# Editing a minibinder against an AsnC-type protein

An exposed β-sheet poses a mixed chemical problem for a binder. Backbone groups along its edges need hydrogen-bond partners, nonpolar side chains on its face need cover, and any polar group buried along the way must be compensated for the water it loses. Here the sheet belonged to an HTH asnC-type domain-containing protein from unclassified Candidatus Bathyarchaeota.

Target sequence: MHANIDEKDLRILSLLLENSSVTLVDIGRKLNMHPNVVAYRINKLEEMGVIKGYTVVLDLEKLGLTEYMCIGVNFPDHRFRNEFLKRIRDIPQVTMVISSLGKPEGILFVVGRNKEEIDNILSKLKDMSVEIEFATPIIKSIQNGLIPRILEAPMSERRGRKSGRRASIR

Starting minibinder, 84 residues: MEFIGKLEFAEGEIFGLELRLDEETGKLYMIVTNPNGQGFAWIVPKDPKVSNSIFSFLLRNALPEFREDLAEIIERYQEEQRKR

Nothing was measured in a laboratory: all structures and outcomes were computed predictions.

In the starting model, the binder's fourth strand paired with the target backbone around Ile139 to Asn144, while its first helix lay across target Phe134, Ile98 and Pro104. Each variant was made from, and compared with, the best design so far, called the parent sequence.

## Asn36 to His

According to the model, Asn36 to His likely had no effect on binding. Either side chain in this binder loop only grazed target Asn144 and Ile147, so little seemed to be at stake there. Binder Ile31 lost its contact with target Ile142 at no evident cost. The parent sequence was retained.

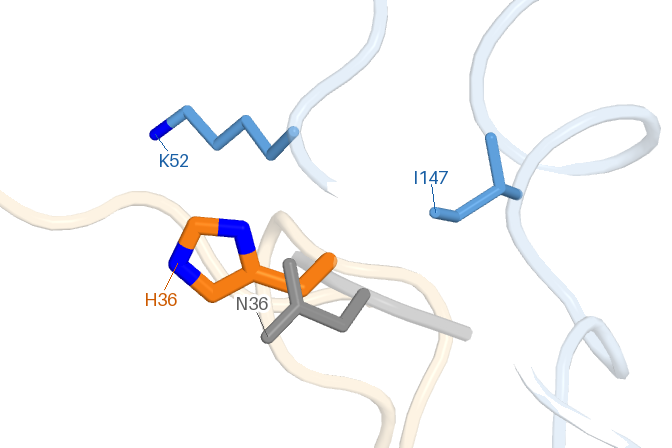
Asn36 to His is shown near target Lys52 and Ile147, with the old side chain gray, the new one orange and target residues blue. Throughout, dashed lines are the polar contacts of just the one model drawn; a bond that most other predictions lack is treated as absent in the text.

## Gln38 to His

All told, the Gln38 to His variant was predicted to bind about as before. On the fourth strand, glutamine had brushed target Met96, Ile142 and Asn144, and histidine made similarly faint contact with Ile142 and Gln143. The binder shifted its position, and its Arg60 gained a hydrogen bond to target Ser100, without net benefit. Gln38 stayed.

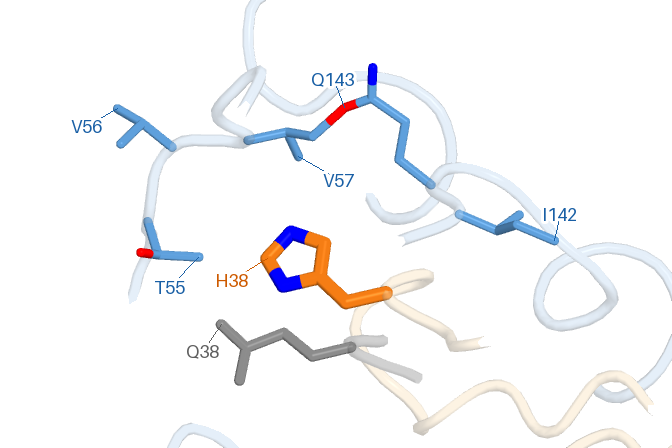
Gln38 to His is shown with target Thr55, Val56, Val57, Ile142 and Gln143.

## Gly37 to Asn

Checked in silico, Gly37 to Asn looked like an even trade. Glycine, on the fourth strand, had formed a backbone hydrogen bond with target Asn144. Asparagine bonded to the backbone of Gly145 instead and rested against that residue. One pairing apparently substituted for the other, and the edit was not kept.

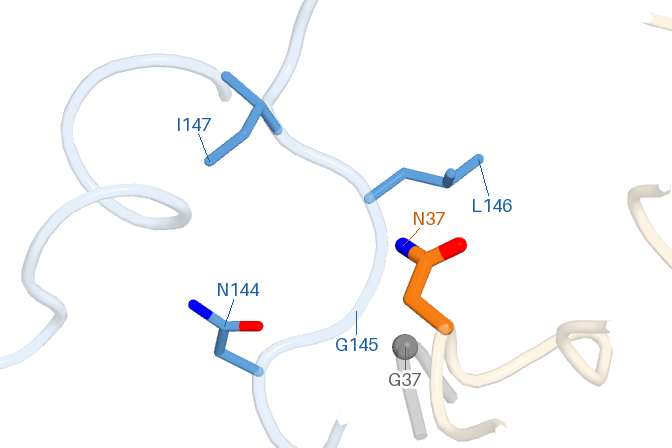
Gly37 to Asn is shown with target Asn144, Gly145, Leu146 and Ile147.

## Ala41 to Glu

Ala41 to Glu brought a gain in predicted affinity. This fourth-strand position kept its backbone hydrogen bonds to target Ile139 and Lys140. Whereas alanine had touched target Ile142, glutamate lay along Lys140 and formed a salt bridge with it. The charge pair probably reinforced the strand pairing, outweighing the loss of packing between binder Arg60 and target Lys103. This variant became the parent sequence.

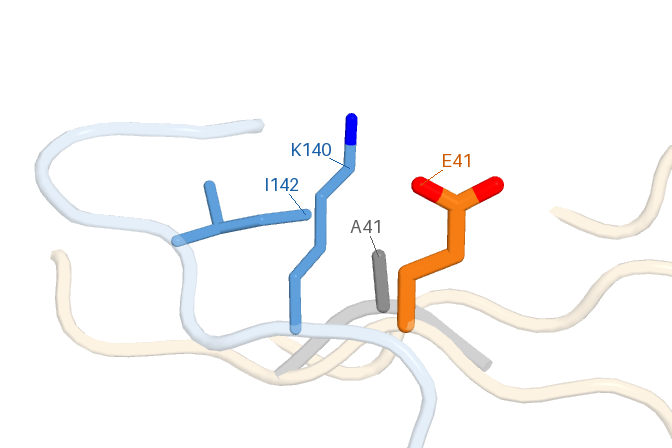
Ala41 to Glu is shown with target Lys140 and Ile142.

## Val50 to Leu

For the Val50 to Leu variant, the interface was predicted to bind worse. Valine, in the first helix, had sat against target Phe134. With leucine, the model could not place the binder reliably, so there were no new contacts to interpret. Leucine branches farther from the backbone and may have fitted poorly, but that remained conjecture. Val50 stayed.

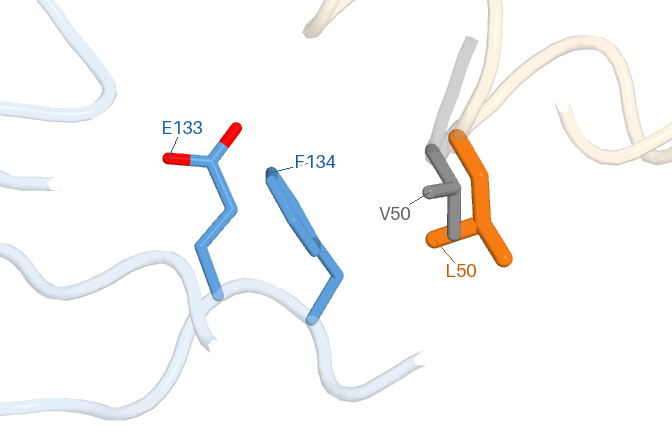
Val50 to Leu is shown with target Glu133 and Phe134.

## Trp42 to Leu

Owing to Trp42 to Leu, the modelled complex strengthened. Tryptophan had reached from the fourth strand to target Cys70, Phe109 and Ile138. Leucine retained Cys70 and Ile138, and binder Gly37 gained a backbone hydrogen bond with target Gly145. The smaller nonpolar side chain may have let the strand settle more comfortably. Leu42 was carried forward.

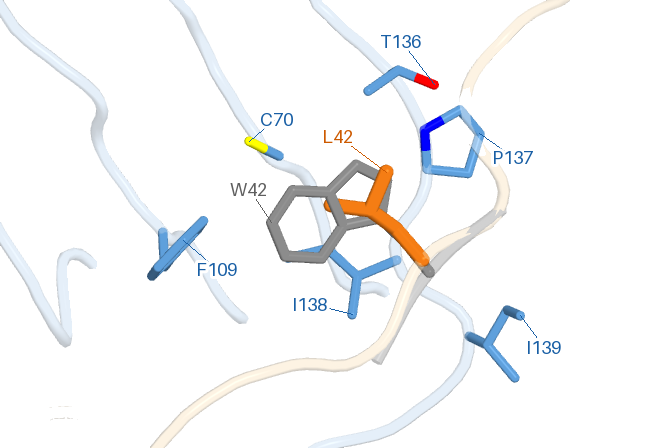
Trp42 to Leu is shown with target Cys70, Phe109 and Thr136 through Ile139.

## Gly39 to Phe

By the model's account, Gly39 to Phe likely diminished binding. The backbone hydrogen bond from this fourth-strand position to target Ile142 survived, and the ring added packing against the same residue. The contacts therefore did not explain the loss, although the strand may have needed glycine's small size or flexibility. The edit was dropped.

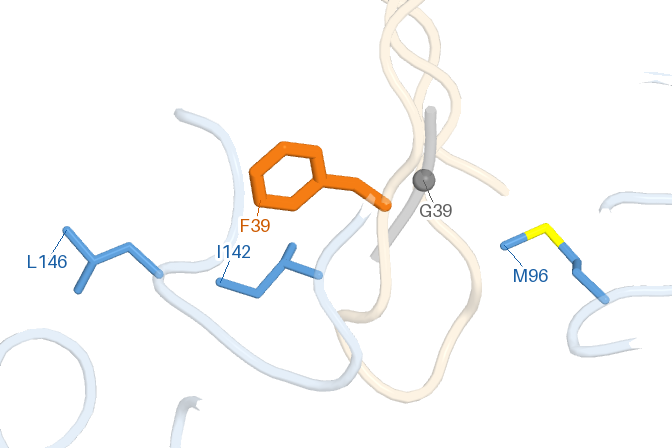
Gly39 to Phe is shown with target Met96, Ile142 and Leu146.

## Asp69 to His

Overall, the Asp69 to His variant was expected to bind much like the parent sequence. Aspartate, in the second helix, had touched Ser168 near the target's C-terminus, whereas histidine found no lasting partner. That peripheral contact was probably worth little. Asp69 stayed.

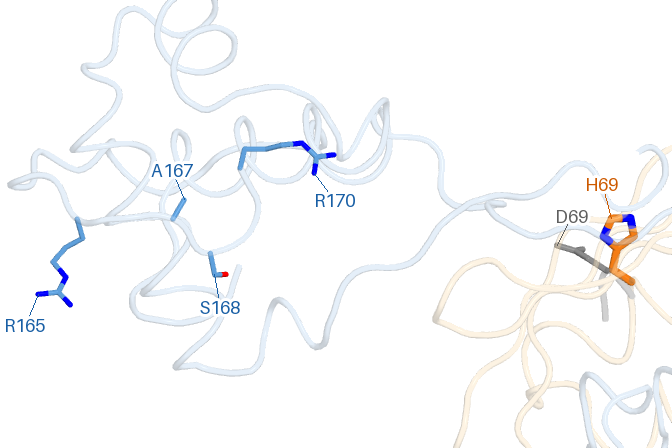
Asp69 to His is shown with target Arg165, Ala167, Ser168 and Arg170.

## Val50 to Ile

Examined computationally, Val50 to Ile looked neutral. Isoleucine met target Phe134 as valine had, while binder Phe57 lost contact with target Ser100. Valine and isoleucine both branch at the β-carbon, which may explain why this edit was tolerated where leucine was not. The parent sequence kept valine.

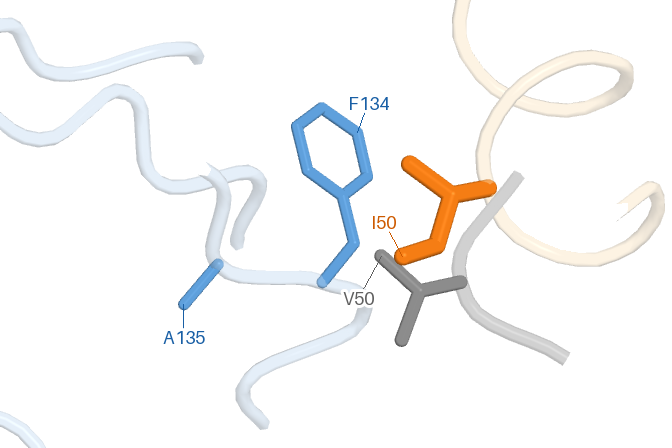
Val50 to Ile is shown with target Phe134 and Ala135.

## Phe40 to Tyr

Phe40 to Tyr raised the predicted affinity. Phenylalanine, on the fourth strand, had nestled among target Met96, Phe109, Val111, Ile138 and Ser141. Tyrosine kept all but Val111 and added a hydrogen bond to Thr95. Elsewhere, binder Phe15 gained contact with target Met96, and binder Phe57 parted from target Ser100. A hydroxyl plausibly suited the polar rim of this nonpolar patch, though the other shifts could have contributed. Tyr40 entered the parent sequence.

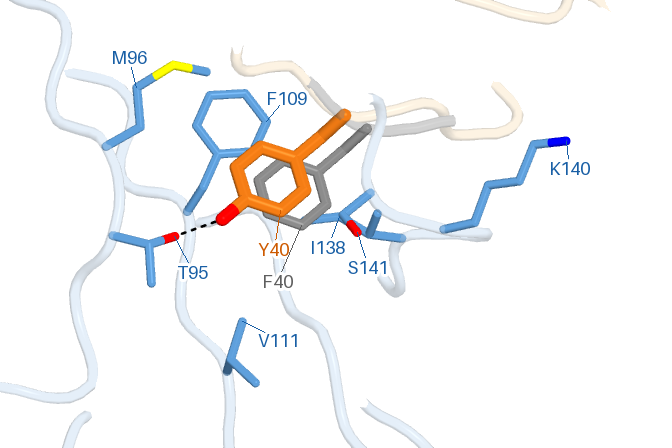
Phe40 to Tyr is shown with target residues including Thr95, Met96, Phe109, Val111 and Ile138.

## Phe57 to Asn

For the Phe57 to Asn variant, computed binding was worse. From the first helix, phenylalanine had covered target Ile98, Pro104 and Ile107. Asparagine still touched Pro104 and hydrogen-bonded to its backbone and to Ser100, but left both isoleucines. Binder Phe15, Gly37 and Leu42 also lost contacts, while binder Phe9 reached target Ser100 and binder Ala10 paired with target Ser99. The new interactions apparently could not repay the lost hydrophobic burial. Phe57 stayed.

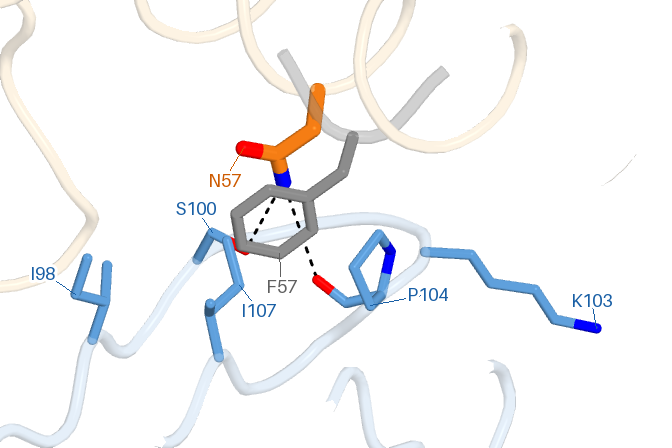
Phe57 to Asn is shown with target Ile98, Ser100, Lys103, Pro104 and Ile107.

## Gln38 to Leu

After Gln38 to Leu, the modelled complex held about as firmly as before. Glutamine had only skimmed target Met96 and Ile142, whereas leucine packed against Thr95 and Met96. Since neither histidine nor leucine helped, this binder position seemed to contribute little, even with closer contact. The edit was not kept.

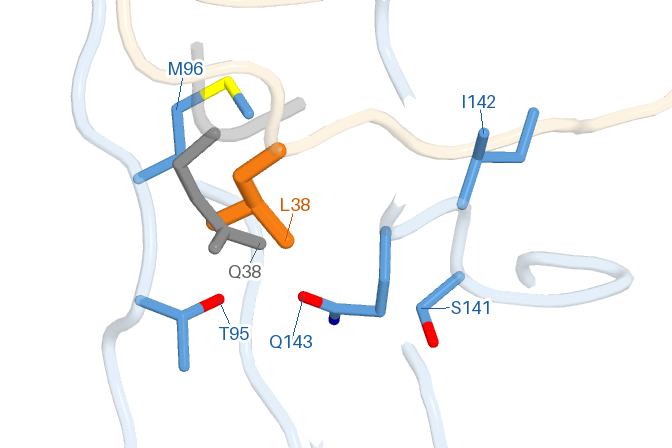
Gln38 to Leu is shown with target Thr95, Met96, Ser141, Ile142 and Gln143.

## Phe9 to Ser

The model indicated that Phe9 to Ser likely enhanced binding. Phenylalanine, on the first strand, had leaned on target Ile98, while serine scarcely reached Ile98 or Ser99. Neighbouring binder Ala10, however, now packed against target Ser99 and hydrogen-bonded to it through the backbone. Removing the ring probably let the two chains approach, outweighing a lost hydrogen bond from binder Arg60 to the target Leu101 backbone. Ser9 was carried forward.

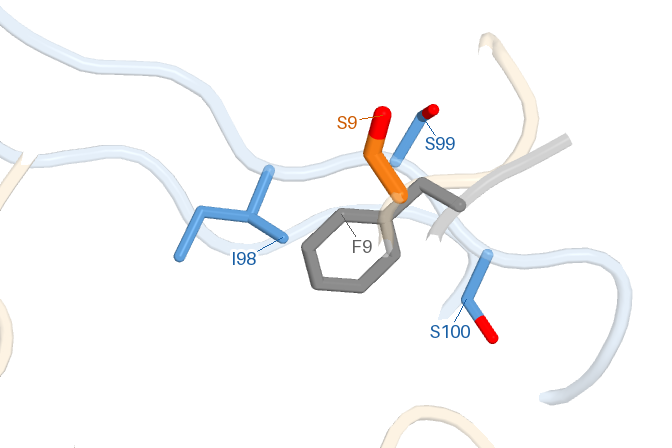
Phe9 to Ser is shown with target Ile98, Ser99 and Ser100.

## Tyr40 to Phe

On balance, the Tyr40 to Phe variant was predicted to bind about the same. The ring kept target Phe109, Val111, Ile138 and Ser141, but lost Tyr68, Met96 and the hydrogen bond to Thr95. Binder Glu41 gained packing with target Ile139, and binder Glu11 lost a salt bridge to target Arg89. The contacts did not explain the tie. Tyrosine's earlier advantage may have depended on the rest of the binder, which now carried Ser9. Tyr40 stayed.

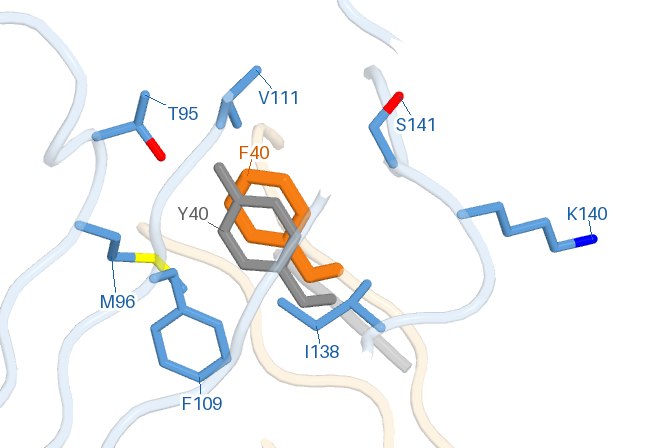
Tyr40 to Phe is shown with target residues including Thr95, Met96, Phe109, Ile138 and Ser141.

## Ser9 to Trp

Tested in silico, Ser9 to Trp looked like a downgrade. Tryptophan pressed against target Ile98 and Ser99, which serine had only grazed, and binder Arg60 regained its bond to target Leu101. Binder Ala10, however, lost a hydrogen bond to target Ser99 and its packing against Ser99 and Ser100. As with phenylalanine, bulk here appeared to hold the adjacent loop away. Ser9 stayed.

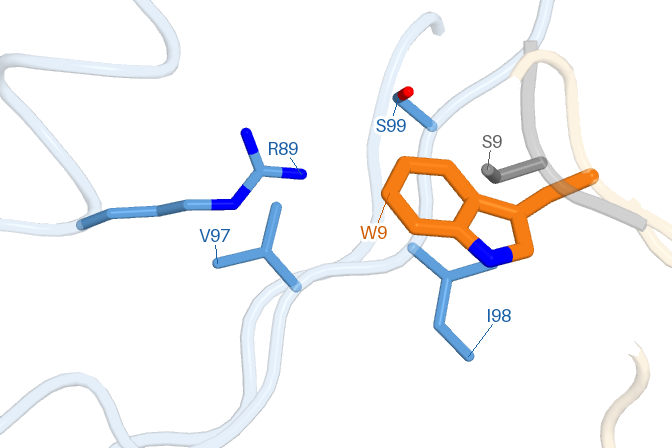
Ser9 to Trp is shown with target Arg89, Val97, Ile98 and Ser99.

## The final design and what the target wants

The best design combined Ala41 to Glu, Trp42 to Leu, Phe40 to Tyr and Phe9 to Ser. It was predicted to bind far better than the start, and its interface was modelled with confidence.

Final sequence: MEFIGKLESAEGEIFGLELRLDEETGKLYMIVTNPNGQGYELIVPKDPKVSNSIFSFLLRNALPEFREDLAEIIERYQEEQRKR

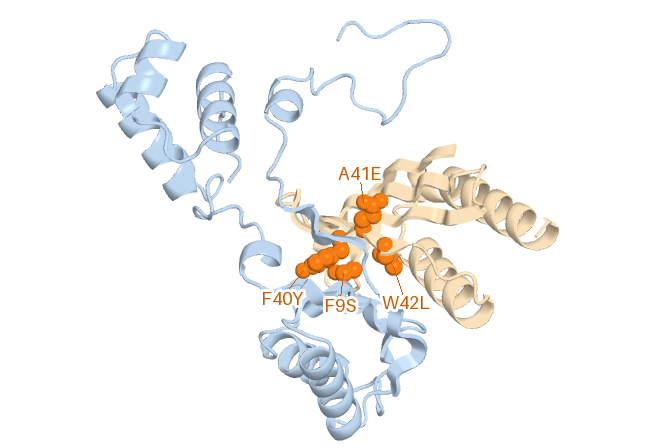
The whole final complex is shown with the target pale blue, the binder pale orange and side chains that differ from the start as orange spheres.

The predictions favored a binder strand paired with target Ile139, Lys140 and Ile142. Along it, they favored glycine at 39, an aromatic ring at 40 against target Phe109 and Ile138, glutamate at 41 opposite target Lys140, and leucine rather than tryptophan at 42. The value of tyrosine's hydroxyl at 40 was less certain.

On the first helix, they favored a β-branched side chain at 50 against target Phe134 and a nonpolar ring at 57 over target Ile98 and Ile107. Binder Arg60 and Asn61, which were never varied, supplied hydrogen bonds around target Ser99 to Pro104. At binder position 9, a small serine was preferred, probably because it let Ala10 meet target Ser99.

Edits at binder positions 36, 37, 38 and 69 made little predicted difference. The choices to avoid, by these predictions, were bulky rings at 9, 39 and 42, leucine at 50, and a small polar side chain such as asparagine at 57.